# Mutating a minibinder against mannose-1-phosphate guanylyltransferase

The starting design is a helical minibinder of 87 residues that rests two of its helices on a Bacteroidota mannose-1-phosphate guanylyltransferase, possibly just one domain of it.

Target sequence: MQSRIMYIEHKTDQNDRGEAWIGMVEFSKSGQTVYFNGHAYKKLKSGGTVGNFYDIESEDEFWISGVKKNRQDRHWAGSGKIKIEKAIIEEYLNIVDFSELDEQHYELGEPDRTDKRKFLEIENEKIE

Starting binder: GMRELFERIKRVLEESFEEAKREGIEVDEELLERLIEAYRKIYLGPGKKVLLAEREADEILEELDERVSERIIERAWEAEEEYRREQ

A model of the two together, with the target as the first chain:
């Protein structure tokens, strides 16, 4: 599945204040796995409490979605700036139809590289 | 429920293989059967086996002609999004 710009938020017990990103994510071939920022995320089949994905290593829940045009990516009860990598800013602004980033809502960040081979090994251990 | 979503995905797989045949793209019917079973396990199977089934689906899609696999991937994603909007 082709890479996409998405919203990624770590769900914690801190009222939707977890670390959040606008990021270029990669996928497994079938799209069942999302790779971003040094992590691999799997869709929750059903019964997630606060998120729609889980980190395969930590099992923490995440919210991962397409980006919204009205800056309503983060839940209204939450707060905190959204991290974005400089390299994707122009493409992101075109998607959401903004003229510039609002520095009150966004901050620059550098996502970690994701090693997909590491996660194949982790999956092997969980299968066995 | 997840059975309805699986049935929509199954239809996407079957129709995509039929389209490939009509376009003269060589497709292996055994791969179709294996791919359907992998998706059945993803949506309807026990949680422990989902990871193995996801890997199987990835591998089968990698073996297919890219024109067929890209069509399947796009349509399966759209079908799931449409299903979720209806819920």
């Amino acid at each position: 599945m082709q890479s996409r710009i998405m919203y990624i938020e770590h769900k914690t017990d801190q009222n939707d204040r977890g670390e959040a990103w606008i990021g270029m994510v990669e996928f497994s071939k079938s799209g069942q796995t999302v790779y971003f920022n040094g992590h691999a995320y799997k869709k929750l089949k059903s019964g997630g409490t606060v998120g729609n994905f889980y980190d395969i290593e930590s099992e923490d829940e995440f919210w991962i979605s397409g980006v919204k045009k009205n800056r309503q990516d983060r839940h209204w009860a939450g707060s905190g700036k959204i991290k974005i990598e400089k390299a994707i800013i122009e493409e992101y602004l075109n998607i959401v139809d903004f003229s510039e980033l609002d520095e009150q809502h966004y901050e620059l960040g550098e996502p970690d590289r994701t090693d997909k081979r590491k996660f194949l090994e982790i999956e092997n251990e969980k299968i066995e | 429920g997840m059975r309805e979503l699986f049935e929509r995905i199954k239809r996407v797989l079957e129709e995509s293989f039929e389209e490939a045949k009509r376009e003269g793209i060589e497709v292996d019917e055994e791969l179709l059967e294996r791919l359907i079973e992998a998706y059945r396990k993803i949506y309807l199977g026990p949680g422990k086996k989902v990871l193995l089934a996801e890997r199987e689906a990835d591998e089968i899609l990698e073996e297919l002609d890219e024109r067929v696999s890209e069509r399947i991937i796009e349509r399966a994603w759209e079908a799931e999004e449409e299903y979720r909007r209806e819920q």

Binder helix 3 stretches from the target helix bearing Glu123 and Ile127 to the target loop bearing Lys29 and Ser30. Binder helix 4 lies against target Met1, Phe27 and Lys43.

All structures and outcomes here are computed, not measured. Every mutation is in the binder, and each variant is compared with the parent sequence, the best design so far.

## P46L and L51K

Q: What happens with P46L in a loop and L51K in helix 3?

A: Predicted affinity is far lower, and no reliable pose emerges. Binder Pro46 has no lasting target contact, while Leu51 packs against target Lys126 and Ile127. A positive charge may suit that patch poorly, though the loop change could also matter.

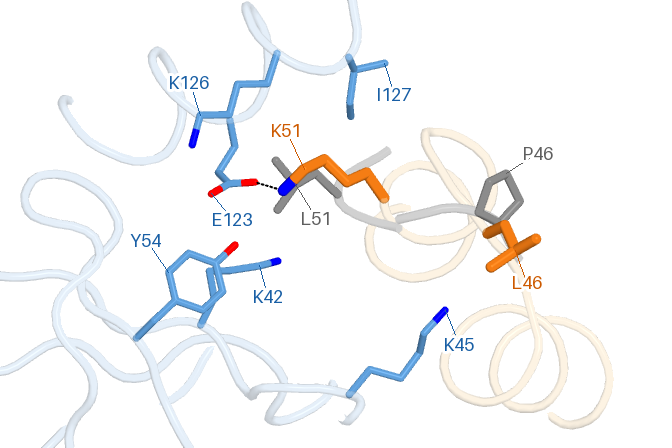
L51K and P46L near target Lys42, Lys126 and Ile127, with old side chains gray, new ones orange and target residues blue. Throughout, dashed lines are the polar contacts of just the one model drawn; only those that persist from model to model count as bonds in the text.

## I73L

Q: How does I73L in helix 4 compare?

A: It is predicted to stabilize the complex. Binder Ile73 touches target Met1 and Lys29, whereas leucine meets Gln2 and Phe27. Binder Trp77 trades target Met1 for Met6 and Phe53, and binder Tyr39 gains a hydrogen bond to the target Ser30 backbone. Leucine branches farther from the backbone, which may seat the helix better on this hydrophobic surface. I73L joins the parent sequence.

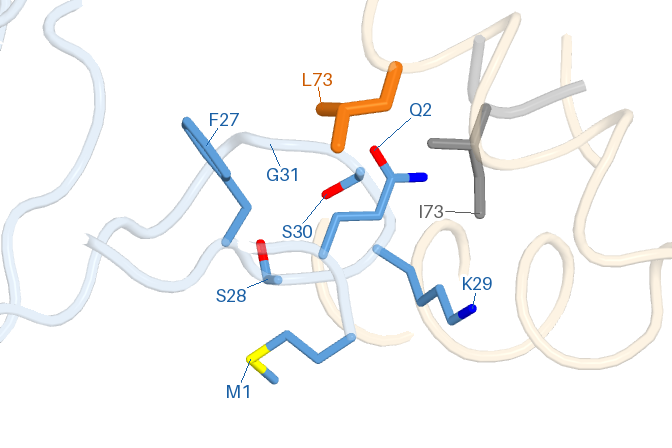
I73L beside target Met1, Gln2, Phe27 and Lys29.

## Y43Q and E70N

Q: What follows from Y43Q in helix 2 with E70N in helix 4?

A: The modelled interaction gets weaker. Binder Tyr43 brushes target Gln32, Lys43 and Lys45, but glutamine grazes only Lys45. Asn70 hardly reaches target Gln2, against which the longer Glu70 packs, and binder Trp77 leaves target Lys43. The smaller side chains may cover too little surface.

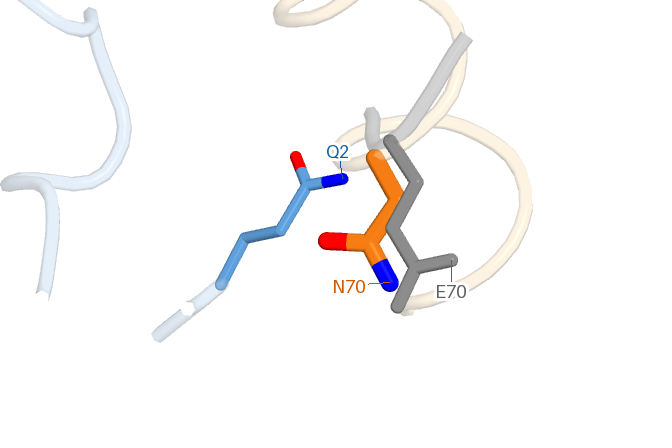
E70N beside target Gln2.

## R55K and S69F

Q: How does R55K in helix 3 fare with S69F in helix 4?

A: The variant scores far below the parent sequence. Binder Lys55 keeps arginine's hydrogen bond to target Asn124 and packs against Ile127, but loses the salt bridge to Glu123. Phe69 rests on target Lys29, which serine only skims. Arginine's broad tip may serve two partners better than lysine can, but neither mutation is tested alone.

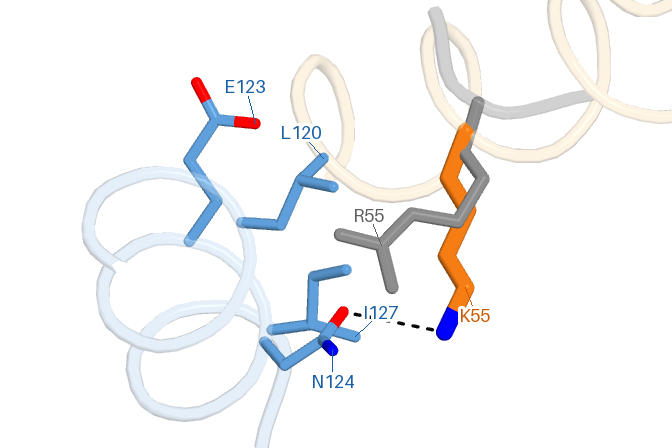
R55K among target Glu123, Asn124 and Ile127.

## L51H and R55K

Q: And if R55K comes with L51H, one turn away?

A: The pair is expected to reduce affinity sharply, and the pose becomes uncertain. Binder Leu51 covers target Lys126 and Ile127, and Arg55 engages Glu123 and Asn124. Changing both plausibly loosens the hold on this target helix.

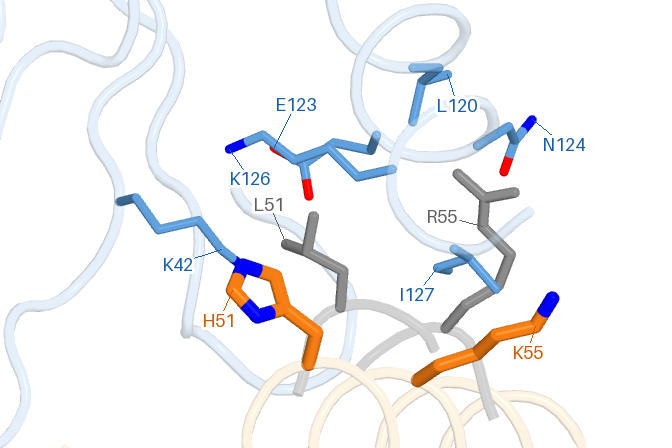
L51H and R55K facing target Glu123, Asn124, Lys126 and Ile127.

## G47D and D58E

Q: What do G47D and D58E do in helix 3?

A: They are predicted to destabilize the complex. Binder Asp47 forms a salt bridge with target Lys45, where glycine has no steady contact. However, Glu58 merely packs against target Lys29 and Ser30, losing aspartate's hydrogen bonds to their backbone and to the serine. Binder Leu61 leaves that loop too, and Leu73 leaves target Phe27. Glutamate may be too long for this fit.

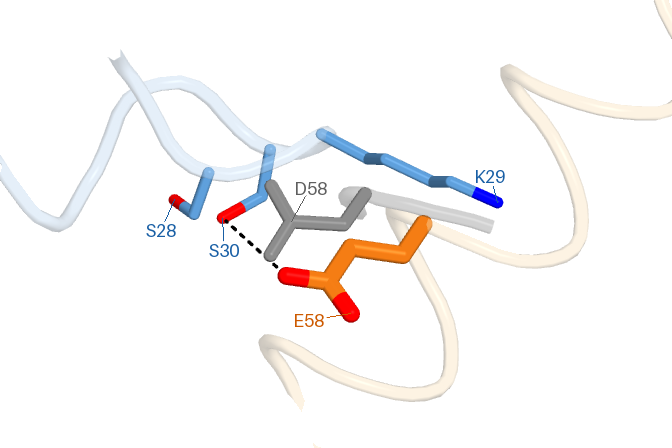
D58E against target Ser28, Lys29 and Ser30.

## D58M and E70D

Q: What comes of D58M in helix 3 with E70D in helix 4?

A: The variant falls far below the parent sequence in the predictions, with no dependable placement. Methionine cannot reproduce the hydrogen bonds from binder Asp58 to the target loop, and Asp70 is shorter than the glutamate that reaches target Gln2. Either could contribute.

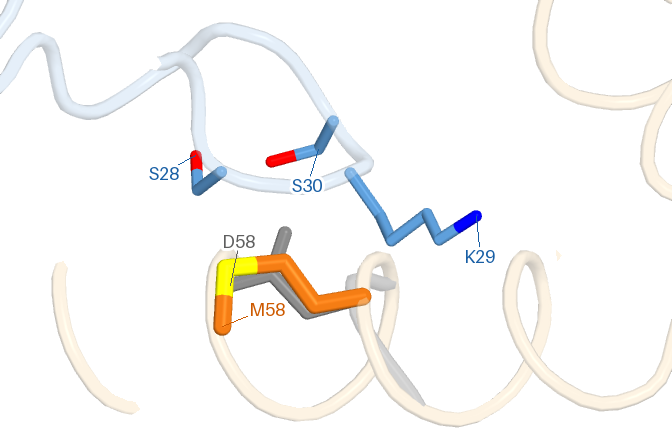
D58M near target Lys29 and Ser30, with the variant laid onto the earlier design's pose.

## L73H

Q: What does L73H do in helix 4?

A: Predicted affinity is about the same. Like leucine, binder His73 packs against target Gln2 and Phe27, and it adds a hydrogen bond to the Lys29 backbone. That bond may offset the cost of burying a polar ring. The parent sequence keeps leucine.

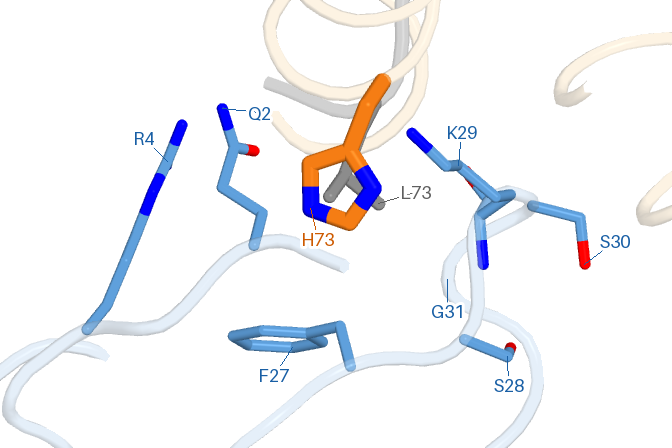
L73H among target Gln2, Phe27 and Lys29.

## E80R

Q: How does E80R, further along helix 4, compare?

A: It is predicted to destabilize the complex greatly, leaving no trustworthy pose. Binder Glu80 packs against target Lys43 and forms a salt bridge with it. Arginine probably turns that attraction into repulsion.

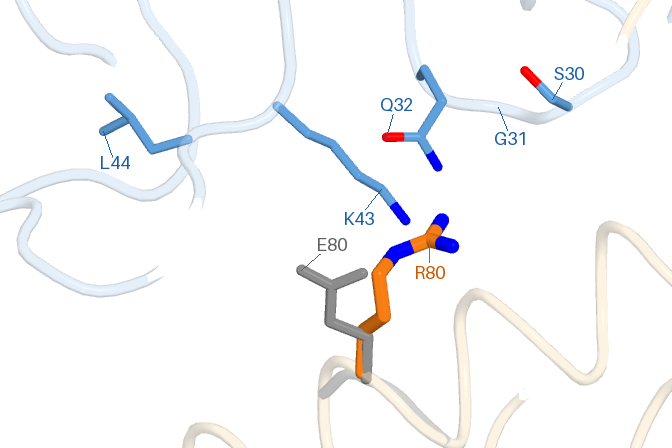
E80R near target Gln32 and Lys43, with the variant laid onto the earlier design's pose.

## I42Q and L73Y

Q: What results from I42Q in helix 2 with L73Y in helix 4?

A: The modelled interaction gets much weaker, and the binder's position is unresolved. Binder Ile42 packs against target Gln32 and hydrogen bonds through its backbone to Lys45, while Leu73 meets Gln2 and Phe27. Glutamine may be too polar, or tyrosine too bulky.

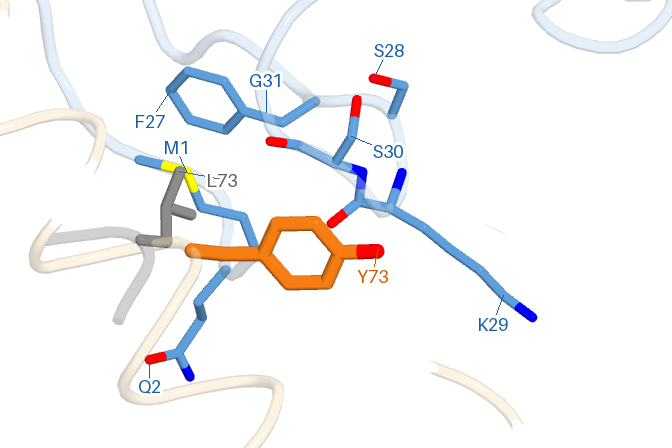
L73Y beside target Gln2, Phe27 and Lys29.

## I42L

Q: What about I42L on its own?

A: It is expected to reduce affinity. Binder Leu42 still packs against target Gln32, but the backbone hydrogen bond to Lys45 disappears. Binder Arg84 swaps a bond to the target Leu44 backbone for packing on Asn52, and Glu54 gains a bond to target Thr33. Isoleucine's shape may position the end of helix 2 better.

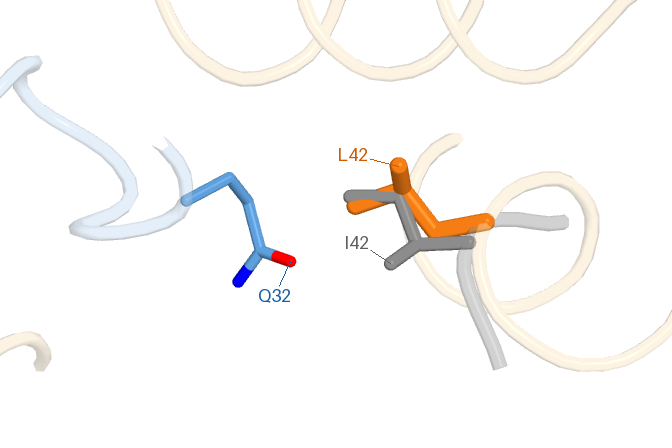
I42L beside target Gln32.

## E70W and E74M

Q: How do E70W and E74M fare in helix 4?

A: Predicted affinity is higher. Binder Trp70 keeps the contact with target Gln2 and extends to Phe27. Met74 packs against target Arg4, which glutamate scarcely reaches. Binder Met2, Leu52 and Leu73 gain contacts with target Lys45, Ile127 and Gly31, respectively, although Trp77 leaves target Lys43. The larger nonpolar surface probably helps, but the credit cannot be divided. Both mutations enter the parent sequence.

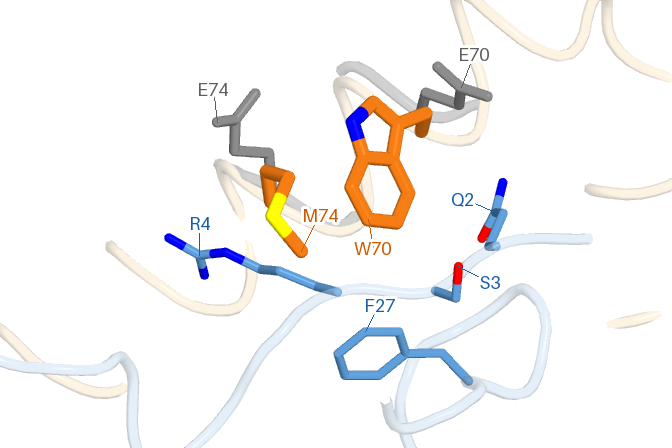
E70W and E74M over target Gln2, Arg4 and Phe27.

## Y43R and L61I

Q: What happens with Y43R in helix 2 and L61I in helix 3?

A: The variant scores far below the new parent sequence. Binder Tyr43 packs against target Lys45. Arginine instead hydrogen bonds to target Gln32 and the backbone of Leu44 and Lys45, but brings a positive charge close to Lys43. Ile61 retains leucine's contacts with target Lys29 and Ser30, while binder Met2 and Ile42 stop packing on target Lys45. Repulsion may outweigh the new bonds, though L61I could share the blame.

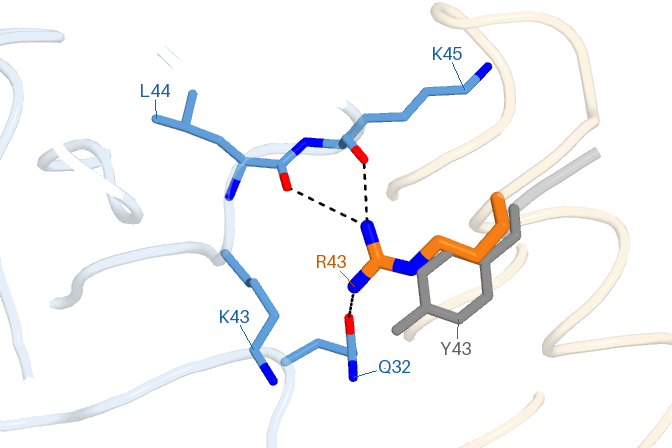
Y43R among target Gln32, Lys43, Leu44 and Lys45.

## E30R

Q: What is the effect of E30R in helix 2?

A: The modelled interaction is essentially unchanged. Neither glutamate nor arginine makes a lasting target contact here, which likely explains why the charge reversal is tolerated. The parent sequence keeps Glu30.

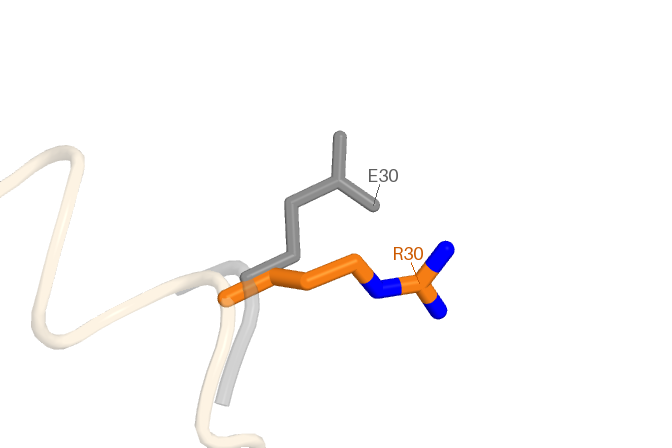
E30R, with no target residue close enough to be drawn.

## E54L and M74L

Q: How does E54L in helix 3 fare with M74L in helix 4?

A: Predicted affinity is much lower, and no convincing pose is found. Binder Glu54 packs against target Gln32 and forms salt bridges with Lys42 and Lys45, which leucine cannot make. That is a plausible cause, although Leu74 may also fit target Arg4 less well than flexible methionine.

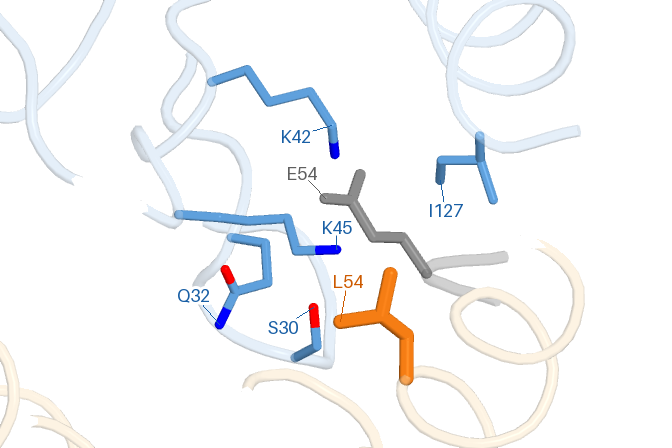
E54L near target Gln32, Lys42 and Lys45.

## R84W

Q: What does R84W do near the end of helix 4?

A: It scores about level with the parent sequence. Binder Arg84 packs against target Asn52, tryptophan rests on Ser46 and Gly47 instead, and binder Leu52 loses target Ile127. One peripheral contact seems to replace another, and arginine stays.

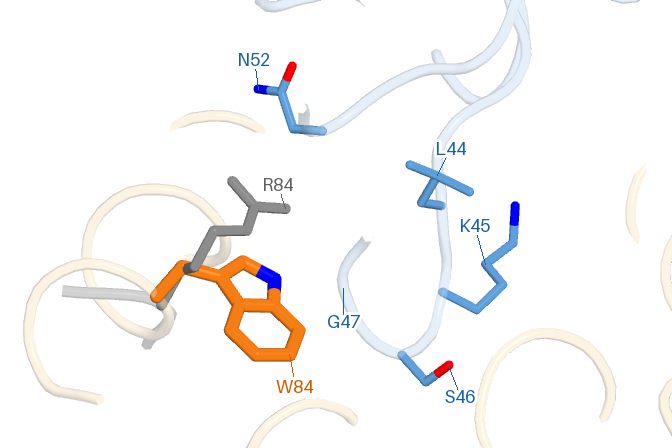
R84W near target Ser46, Gly47 and Asn52.

## M2I and L73A

Q: What follows from M2I in helix 1 with L73A in helix 4?

A: The pair is expected to reduce affinity. Binder Met2 packs against target Lys45 and Ser46, while isoleucine only grazes Lys45. Ala73 gives up leucine's packing on target Phe27 and Gly31. Binder Tyr43 gains a hydrogen bond to target Gln32 and Trp77 regains target Lys43, but these apparently cannot make up for the lost packing.

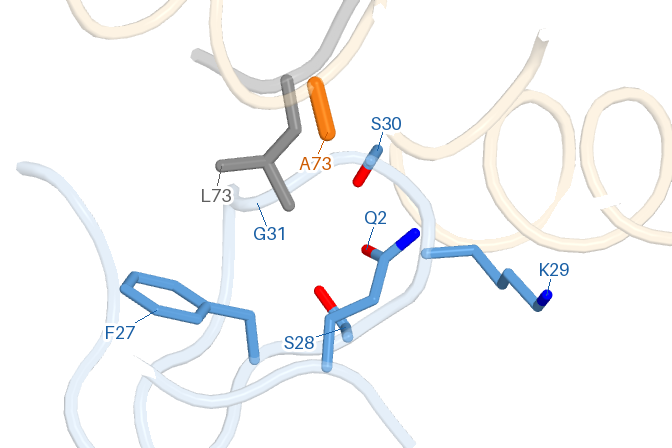
L73A near target Phe27, Lys29 and Gly31.

## I42W and E66Q

Q: How do I42W in helix 2 and E66Q in helix 4 compare?

A: Together they are predicted to destabilize the complex. Binder Trp42 keeps isoleucine's packing on target Gln32 and Lys45, adds Lys43, and hydrogen bonds through its backbone to Lys45. Gln66, like glutamate, only skims target Met1, Gln2 and Lys29. Binder Glu54 loses its salt bridge to target Lys45, which may cost more than the added contacts bring.

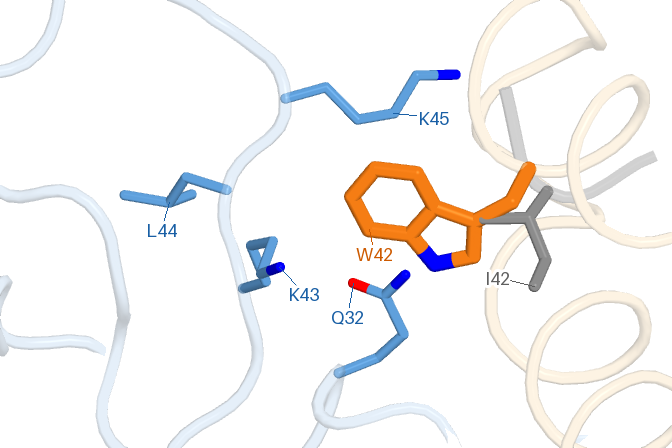
I42W among target Gln32, Lys43 and Lys45.

## L61E

Q: What does L61E do in helix 3?

A: The modelled interaction gets far weaker. Binder Glu61 still packs against target Lys29 and Ser30, but binder Glu62 loses its salt bridge to Lys29, and Leu52 leaves target Ile127. Despite the nearby lysine, another acid beside binder Asp58 and Glu62 may be unwelcome where leucine offers nonpolar cover.

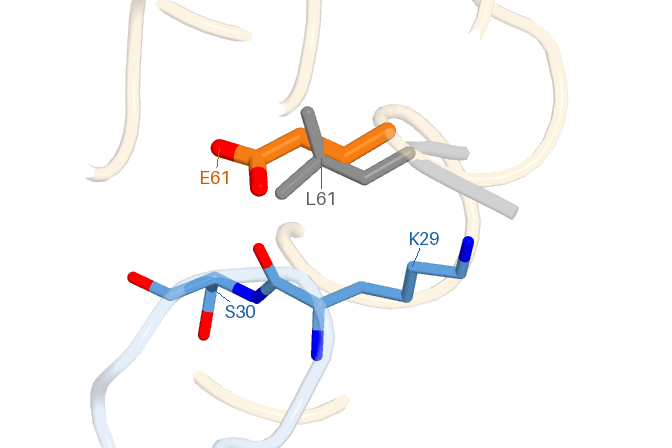
L61E against target Lys29 and Ser30.

## The final design and what the target wants

The best design carries I73L, E70W and E74M. It scores far above the starting design, and its interface is predicted with confidence.

Final binder: GMRELFERIKRVLEESFEEAKREGIEVDEELLERLIEAYRKIYLGPGKKVLLAEREADEILEELDERVSWRILMRAWEAEEEYRREQ

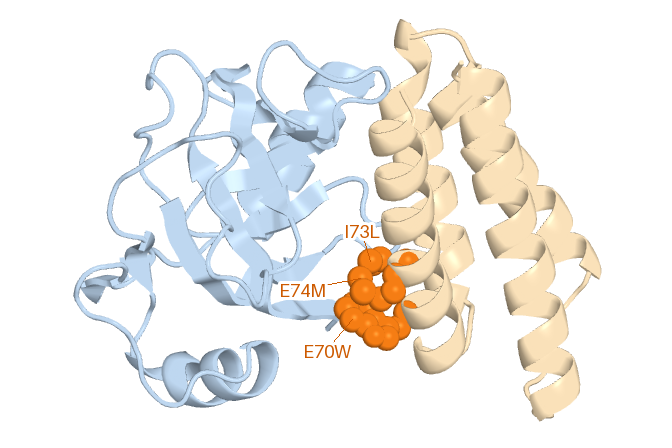
The whole final complex, with the target pale blue, the binder pale orange and side chains that differ from the start as orange spheres.

The predictions favor a largely nonpolar face on binder helix 4. Trp70 and Leu73 cover target Phe27, Met74 lies against Arg4, and Trp77 fills the patch formed by target Met6, Phe27, Val34, Phe53 and Ile64. Binder position 73 suits a medium-sized side chain, leucine or histidine.

Around this face, they favor matched polar partners: binder Glu80 for target Lys43, Glu54 for Lys42 and Lys45, Glu62 for Lys29, Asp58 for the Ser30 loop, and Arg55 for Glu123 and Asn124. They also favor keeping binder Leu51 on target Ile127, Leu61 on the Lys29 loop and Ile42 on Gln32. Support for positions 51, 54, 55 and 58 comes only from paired mutations, and position 62 is untested. Binder positions 30 and 84 tolerate the replacements tried.

The predictions argue against a positive charge facing target Lys43, an acid at binder position 61, leucine at position 42, and adding contacts at the expense of established salt bridges or hydrogen bonds.